Designing a minibinder against a UPF0102 protein

The target is UPF0102 protein SAMN05216508_101206 from Eubacterium pyruvativorans, or possibly one domain of it: MKDRKLLGDLGEEMAAGILYAEGYDILERKFRCRLGELDLILRKNGVICFCEVKTRMNGGESGPEEAVDRRKRHRIRGAAAYYLKEQHLEHAPVTFLVMGIQIMETVDPFLD

The starting design is an 82-residue minibinder: MIRIYLVELKVKLKEGFYILKINIYVFVNELFSPEADEKIKEVLKKGRKKLFEIFKKRNPLLKDVKEPSIKITIKIKDEEEI

A model of the two together, with the target as the first chain:
């Protein structure tokens, strides 16, 4: 019963589906290299997109903190650069997305 | 700009309701197309089924529930600085 991994995997699946519906081609899922990990690598209109998916239950960090305007840090930047070099895409335009998924579970005897 | 997809699953229990809410926040550098929203709803319906099965296994109150009601709402929220 590794609910955390199952929820994370489902979160990535939903994120990929949402982005695919928006016209993104999915290039990689769960890319790993010596510099780090990338959840999703996509492409739309020639732009390479790196998308991080964060799934939290109930008391996780608030959505605004998860949507770091400041790129969350550059922990994924090294892995992204590694991927671009490996694929000979060093000169492609790139963008970064963050998708937060918050799951809230409630039992309410009187919620009508 | 934040695009929010709200998925609510509600199950009637012997007394009260079990409610599972899923908020999906997309923090965008670019605008998402409203024309894709119907396709995205189908993605959310499939994800909801899988998610419910995960919670059903861990929650005895849900063991015999077959068809929970589902409500999917898409809200687009412009971030205000105030």
């Amino acid at each position: 019963m590794k609910d955390r991994k199952l929820l994370g995997d489902l979160g990535e699946e939903m994120a990929a589906g949402i982005l695919y519906a928006e016209g993104y081609d999915i290039l990689e899922r769960k890319f790993r290299c010596r510099l780090g990990e990338l959840d999703l690598i996509l492409r739309k209109n020639g732009v390479i997109c790196f998308c991080e998916v964060k799934t939290r239950m109930n008391g996780g960090e608030s959505g605004p903190e998860e949507a770091v305007d400041r790129r969350k840090r550059h922990r994924i930047r090294g892995a992204a650069a590694y991927y671009l070099k490996e694929q000979h895409l060093e000169h492609a335009p790139v963008t970064f997305l963050v998708m937060g998924i918050q799951i809230m579970e409630t039992v309410d005897p009187f919620l009508d | 700009m934040i695009r929010i997809y709200l998925v609510e699953l509600k199950v009637k229990l012997k007394e009260g309701f079990y409610i599972l809410k899923i908020n999906i926040y997309v923090f965008v550098n670019e605008l998402f197309s409203p024309e894709a929203d119907e396709k995205i709803k189908e993605v959310l319906k499939k994800g909801r089924k899988k998610l419910f099965e995960i919670f059903k296994k861990r929650n005895p109150l849900l063991k015999d529930v077959k068809e929970p009601s589902i409500k999917i709402t898409i809200k687009i929220k412009d971030e205000e600085e105030i």

The site has two parts. The binder's second strand pairs, backbone to backbone, with a target strand from V98 to D108. Beside it, the binder's first helix lies against a target helix that offers hydrophobic L6, L7, L10, M14 and I18, along with acidic E13 and E22.

All structures and binding effects here are computed rather than measured. Each step alters the parent sequence, meaning the best design so far, and its substitutions carry forward only if predicted binding improves.

1. E15D shortens an acidic binder loop residue that has no steady contact with the target. If it is introduced, the predicted verdict for binding is no change. D15 only grazes target L111, and binder F32 loses its packing against target L19. Keeping the same charge at the edge of the site probably alters little, and the parent sequence stays.

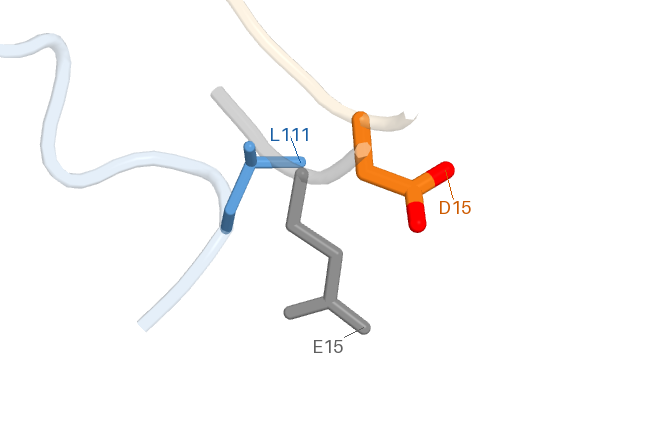
E15D near target L111, with the old side chain in gray, the new one in orange and the target in blue. These views use one predicted model apiece and draw its polar contacts as dashes; the text counts only contacts that most of the models share.

2. K10R exchanges one positive side chain for another in the binder's first strand, where the lysine makes no lasting target contact. Following this substitution, the complex is predicted to be about equally stable. The arginine finds no steady partner either, which likely explains the result.

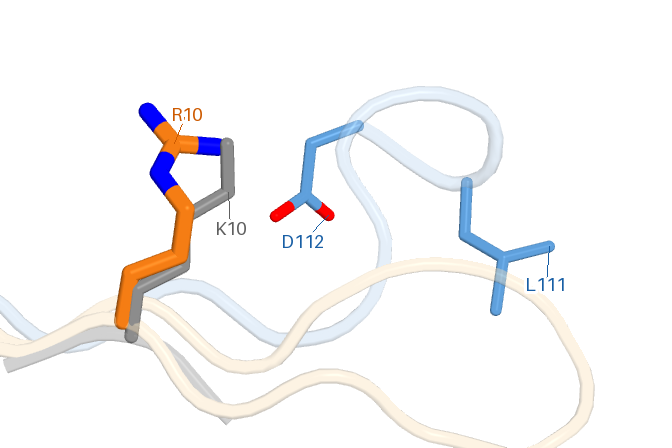
K10R, shown with target L111 and D112.

3. G16Y puts an aromatic ring on a binder loop glycine that lightly brushes target D108 and P109. Relative to the parent sequence, predicted affinity is lowered. Y16 rests against target V107 and P109, while binder I54 loses contact with target L6. Glycine allows backbone shapes that other residues resist, so the new packing may come at the price of a strained loop.

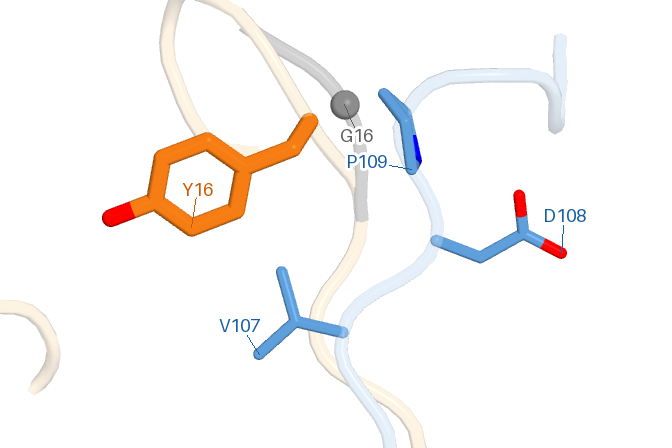
G16Y, shown with target V107, D108 and P109.

4. A36L enlarges a binder helix residue that sits against target E22. Given this substitution, predicted binding drops. The variant cannot be placed on the target with confidence, so its contacts are unknown. One plausible reading is that leucine is too bulky for the space that alanine occupies between the helices.

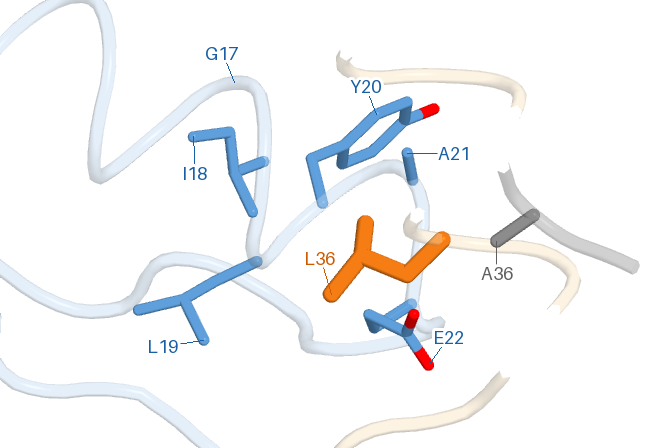
A36L laid onto the earlier design's pose, with target residues G17 through E22.

5. L31E replaces a hydrophobic binder loop residue, which has no steady target contact, with a charged one. If it is introduced, the expected result is better binding. E31 has no steady partner on the target either, so the contacts do not explain the gain. Glutamate may simply suit a water-exposed loop better than leucine does. L31E joins the parent sequence.

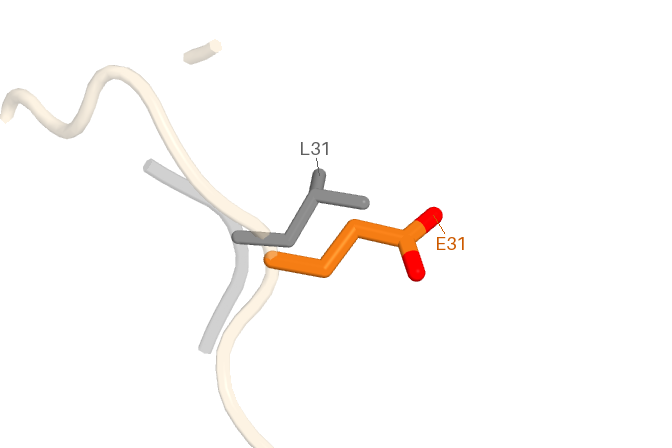
L31E, with no target residue close enough to be drawn.

6. Y25F, V28G and I40V arrive together. Binder Y25 pairs with the backbone of target G100, lies against P64 and hydrogen-bonds to Q102. Binder V28, in a loop, touches target L97, and binder I40, in the helix, touches target I18 and E22. Following these substitutions, the complex is predicted to be more stable. F25 keeps just the backbone bond, G28 skims target F96 and L97, and V40 keeps I18 but leaves E22. Binder E30 gains packing against target Y24, while binder F55 loses target L7. Smaller side chains may let this region settle better, though no single substitution can take the credit. All three carry forward.

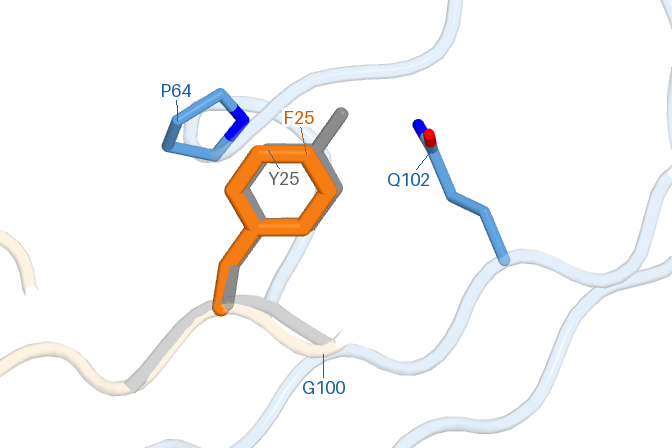
Y25F, shown with target P64, G100 and Q102.

7. Consider A36S, which adds a hydroxyl to the binder alanine lying against target E22. Predicted affinity is neither raised nor lowered. S36 keeps that packing and adds a hydrogen bond to E22. Other contacts shift both ways: binder I22 gains target M14 and I103, for example, while binder I24 loses target M99. Serine seems small enough to fit, but its new bond may only repay the cost of shedding water. The parent sequence keeps A36.

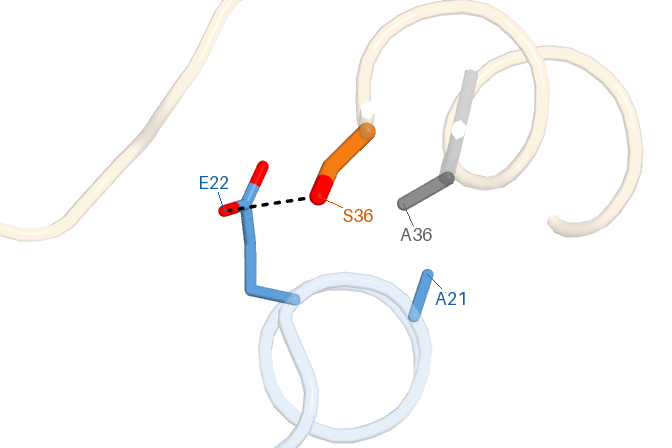
A36S, shown with target A21 and E22.

8. E15D is tried on the updated parent sequence, where binder E15 still lacks a steady target contact. Modelled binding stays level. D15 now brushes target P109, and binder E30 picks up packing against target L97. The position seems too peripheral for the length of its acidic side chain to matter.

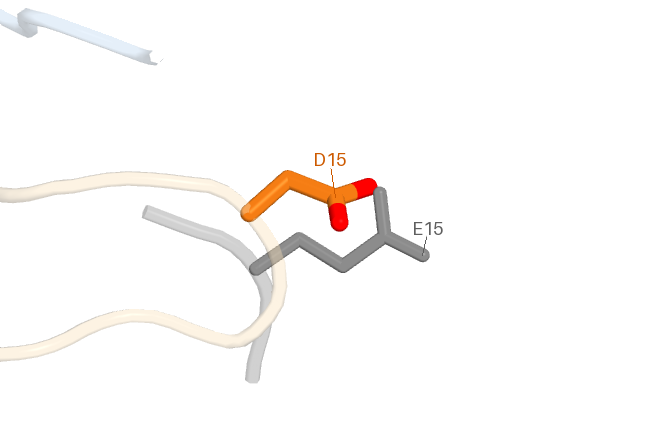
E15D, with no target residue near enough to appear.

9. K10R also returns, this time with binder K10 hydrogen-bonded to the backbone of target D112. If arginine is introduced, the prediction is no change in binding. R10 gives up that bond and makes only glancing contact with target L111 and D112. A bond to the very end of the target chain, which may well be mobile, is probably worth little.

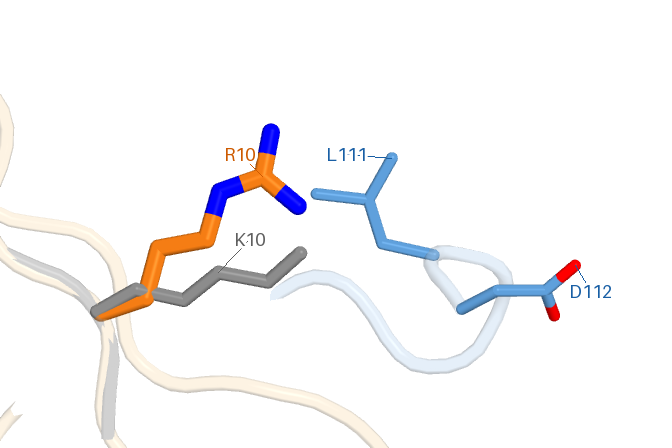
K10R beside target L111 and D112.

10. Y5W, Y18S and F25Y change three aromatic residues in the binder's strands. Y5 rests on target I18, Y18 both packs against and hydrogen-bonds to target E105, and F25 pairs with the backbone of target G100. Following these substitutions, the modelled complex is far less stable. W5 still reaches I18, but S18 only grazes target V107, and Y25 merely brushes target G100 and Q102, without the backbone bond. Binder F27 and L51 lose their packing against target V98 and I103 respectively, and binder E30 loses a salt bridge to target K44, although binder I54 gains target L7. The pattern suggests loosening along the paired strands, but the blame cannot be assigned to one substitution.

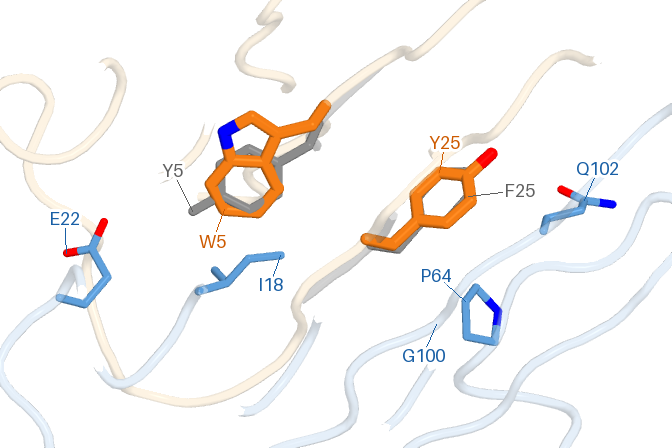
F25Y and Y5W, shown with target I18, E22, P64, G100 and Q102.

11. Consider I70E, which puts a charge in the binder's third strand, where the isoleucine has no steady target contact. Relative to the parent sequence, predicted affinity is raised. E70 makes no steady contact either. Binder E30 gains packing against target L97 and binder L20 loses it against target E105, which offers no clear explanation. The benefit may come indirectly, through the binder's own surface or overall charge. I70E carries forward.

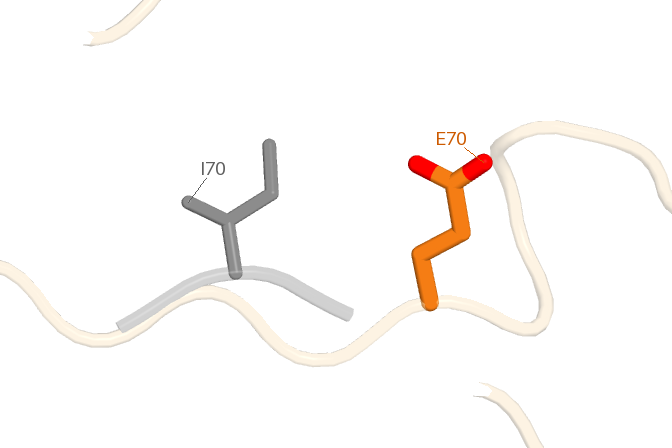
I70E, with the earlier binder laid onto the variant's pose and no target residue close enough to be drawn.

12. G16L places a branched hydrophobic side chain on the binder glycine that skims target D108, P109 and L111. Given this substitution, computed binding drops. L16 packs against target V107 and P109, as tyrosine did, and binder K21 loses its packing against target M104. Two different side chains now give the same result, which supports the idea that this loop needs glycine's small size or backbone freedom.

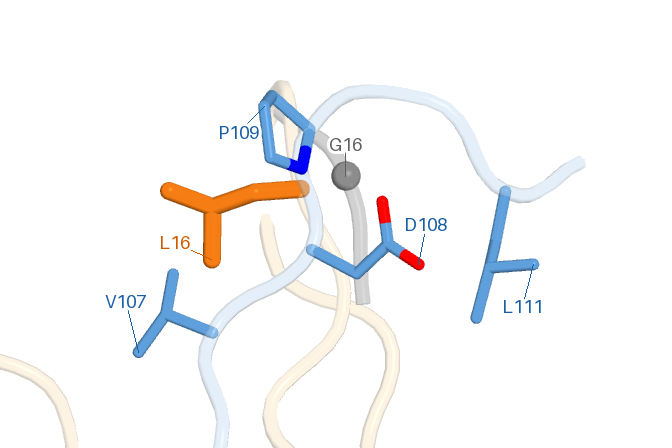
G16L, shown with target V107, D108, P109 and L111.

13. I19T makes a binder strand residue smaller and more polar where it pairs with the backbone of target T106. If it is introduced, binding is expected to be unchanged. T19 keeps the same bond. Threonine, like isoleucine, branches close to the backbone and suits a strand, which probably preserves the pairing. The parent sequence keeps I19.

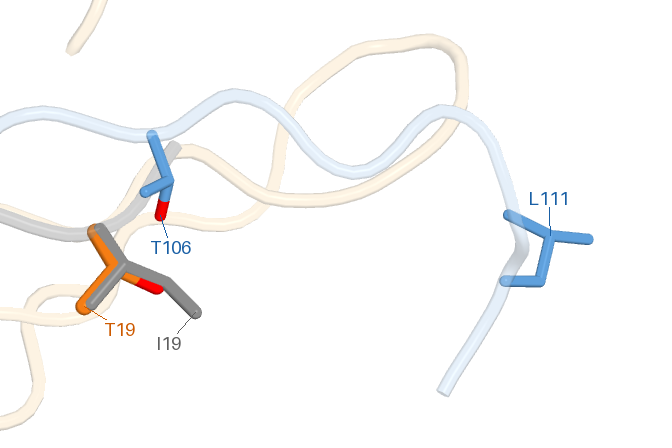
I19T, shown with target T106 and L111.

14. N23H brings a ring to the binder position whose backbone bonds to that of target Q102. Following the substitution, the complex is predicted to be about as stable as before. H23 retains the bond, and since the contact runs through the main chain, the choice between these side chains likely matters little.

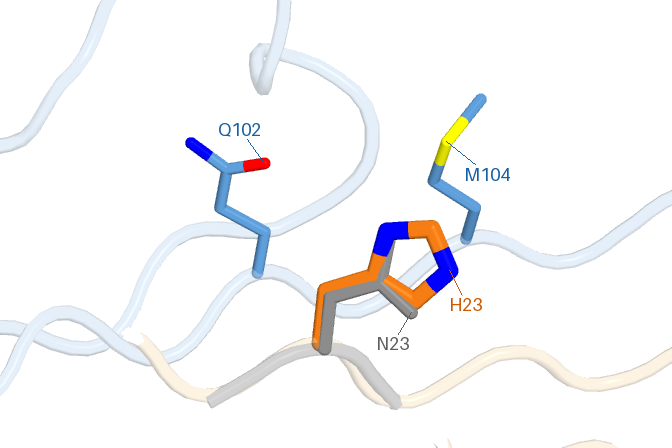
N23H, shown with target Q102 and M104.

15. Consider A36S again, with binder A36 still against target E22. Computed affinity is neither higher nor lower than that of the parent sequence. This time S36 hydrogen-bonds to the backbone of target A21 while staying against E22, and binder V40 gains contact with E22 too. Serine again appears to fit, with no evident benefit from either hydrogen-bond partner.

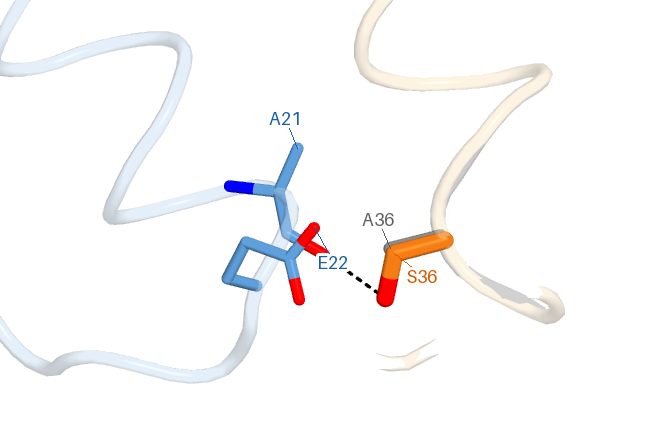
A36S beside target A21 and E22.

16. F27L removes the ring from a binder strand residue that lies against target E65 and V98 and pairs with the V98 backbone. Predicted binding stays level. L27 keeps both interactions with V98 but lets go of E65, and binder F25 loses the contact with target P64 that it has in the current parent sequence. Hydrophobic cover for V98 and an intact backbone bond may be enough here. F27 stays.

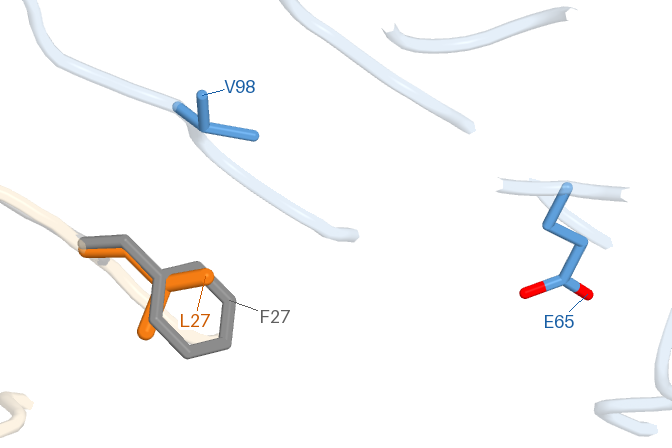
F27L, shown with target E65 and V98.

17. K12Y swaps a lysine in the binder's first strand, in faint contact with target D112, for an aromatic residue. If it is introduced, the computed verdict for binding is no change. Y12 has no steady target contact, suggesting that neither side chain contributes much to the interface.

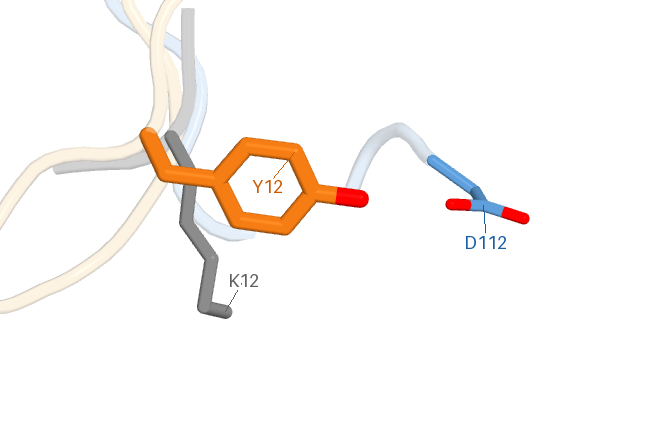
K12Y, shown with target D112.

18. Y18S, L20F and K50M are made together. Binder Y18 packs against and hydrogen-bonds to target E105, and binder L20 brushes target I103, M104 and E105. Binder K50 lies on target L10 and forms a salt bridge with target E13. Following these substitutions, the complex is predicted to be far less stable. S18 keeps a hydrogen bond to E105 without the packing, F20 now packs against E105, and M50 keeps L10 but cannot form the salt bridge. Binder F55 loses target E105, while binder I54 gains target L7. The missing ring and the missing charge are both plausible causes. Y18S appears in both large setbacks but is never tested alone, so it remains only a suspect.

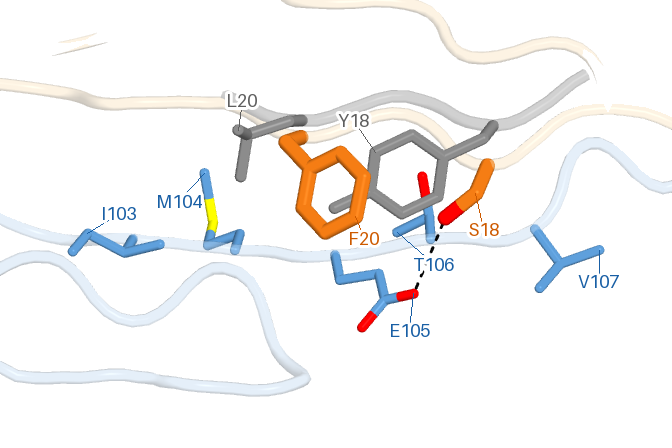
Y18S and L20F, shown with target residues I103 through V107.

The best design overall is the one from step 11, carrying Y25F, V28G, L31E, I40V and I70E. It is predicted to bind far better than the starting design, and its interface is modelled with confidence.

Its sequence is: MIRIYLVELKVKLKEGFYILKINIFVFGNEEFSPEADEKVKEVLKKGRKKLFEIFKKRNPLLKDVKEPSEKITIKIKDEEEI

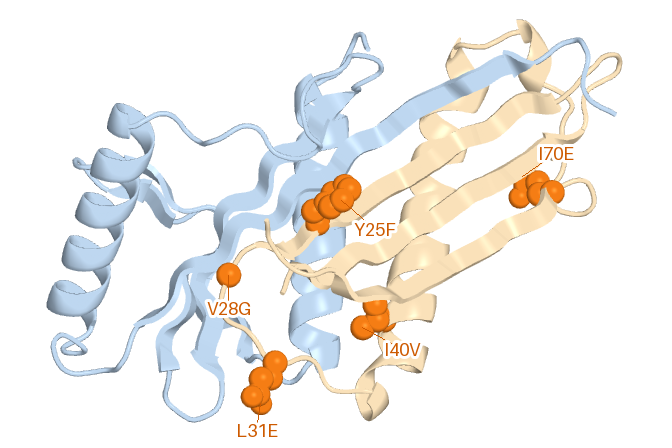
The whole final complex, with the target in pale blue, the binder in pale orange and the side chains that differ from the start as orange spheres.

The predictions favor a binder that extends the target's sheet. Binder F17, I19, K21, N23, F25 and F27 make backbone bonds to target D108, T106, M104, Q102, G100 and V98 respectively. Side chains in this row have some freedom, since threonine at 19, histidine at 23 and leucine at 27 are each tolerated. Between them, hydrophobic binder I24 and V26 cover target M99, with I24 also reaching I18 and I101, and binder Y18 offers both packing and a hydrogen bond to target E105.

Along the target helix, the favored design is mostly hydrophobic. Binder Y5 and V40 meet target I18, V43 meets M14 and G17, and L51, I54 and F55 cover L10, L6 and L7. Binder K50 supplies a positive charge for target E13, and position 36 suits a small residue, alanine or serine, opposite target E22. In the loop before the binder helix, E30 and S33 add hydrogen bonds to target Y24 and E22. The predictions also favor F25, G28 and V40 as a set, and glutamate at binder positions 31 and 70, although neither glutamate has a steady target contact.

The predictions disfavor bulky replacements for binder G16, even when they add contacts, and leucine at position 36. They weigh most heavily against the combined substitutions that strip the ring from binder Y18 while also disturbing the strand pairing or the salt bridge to target E13.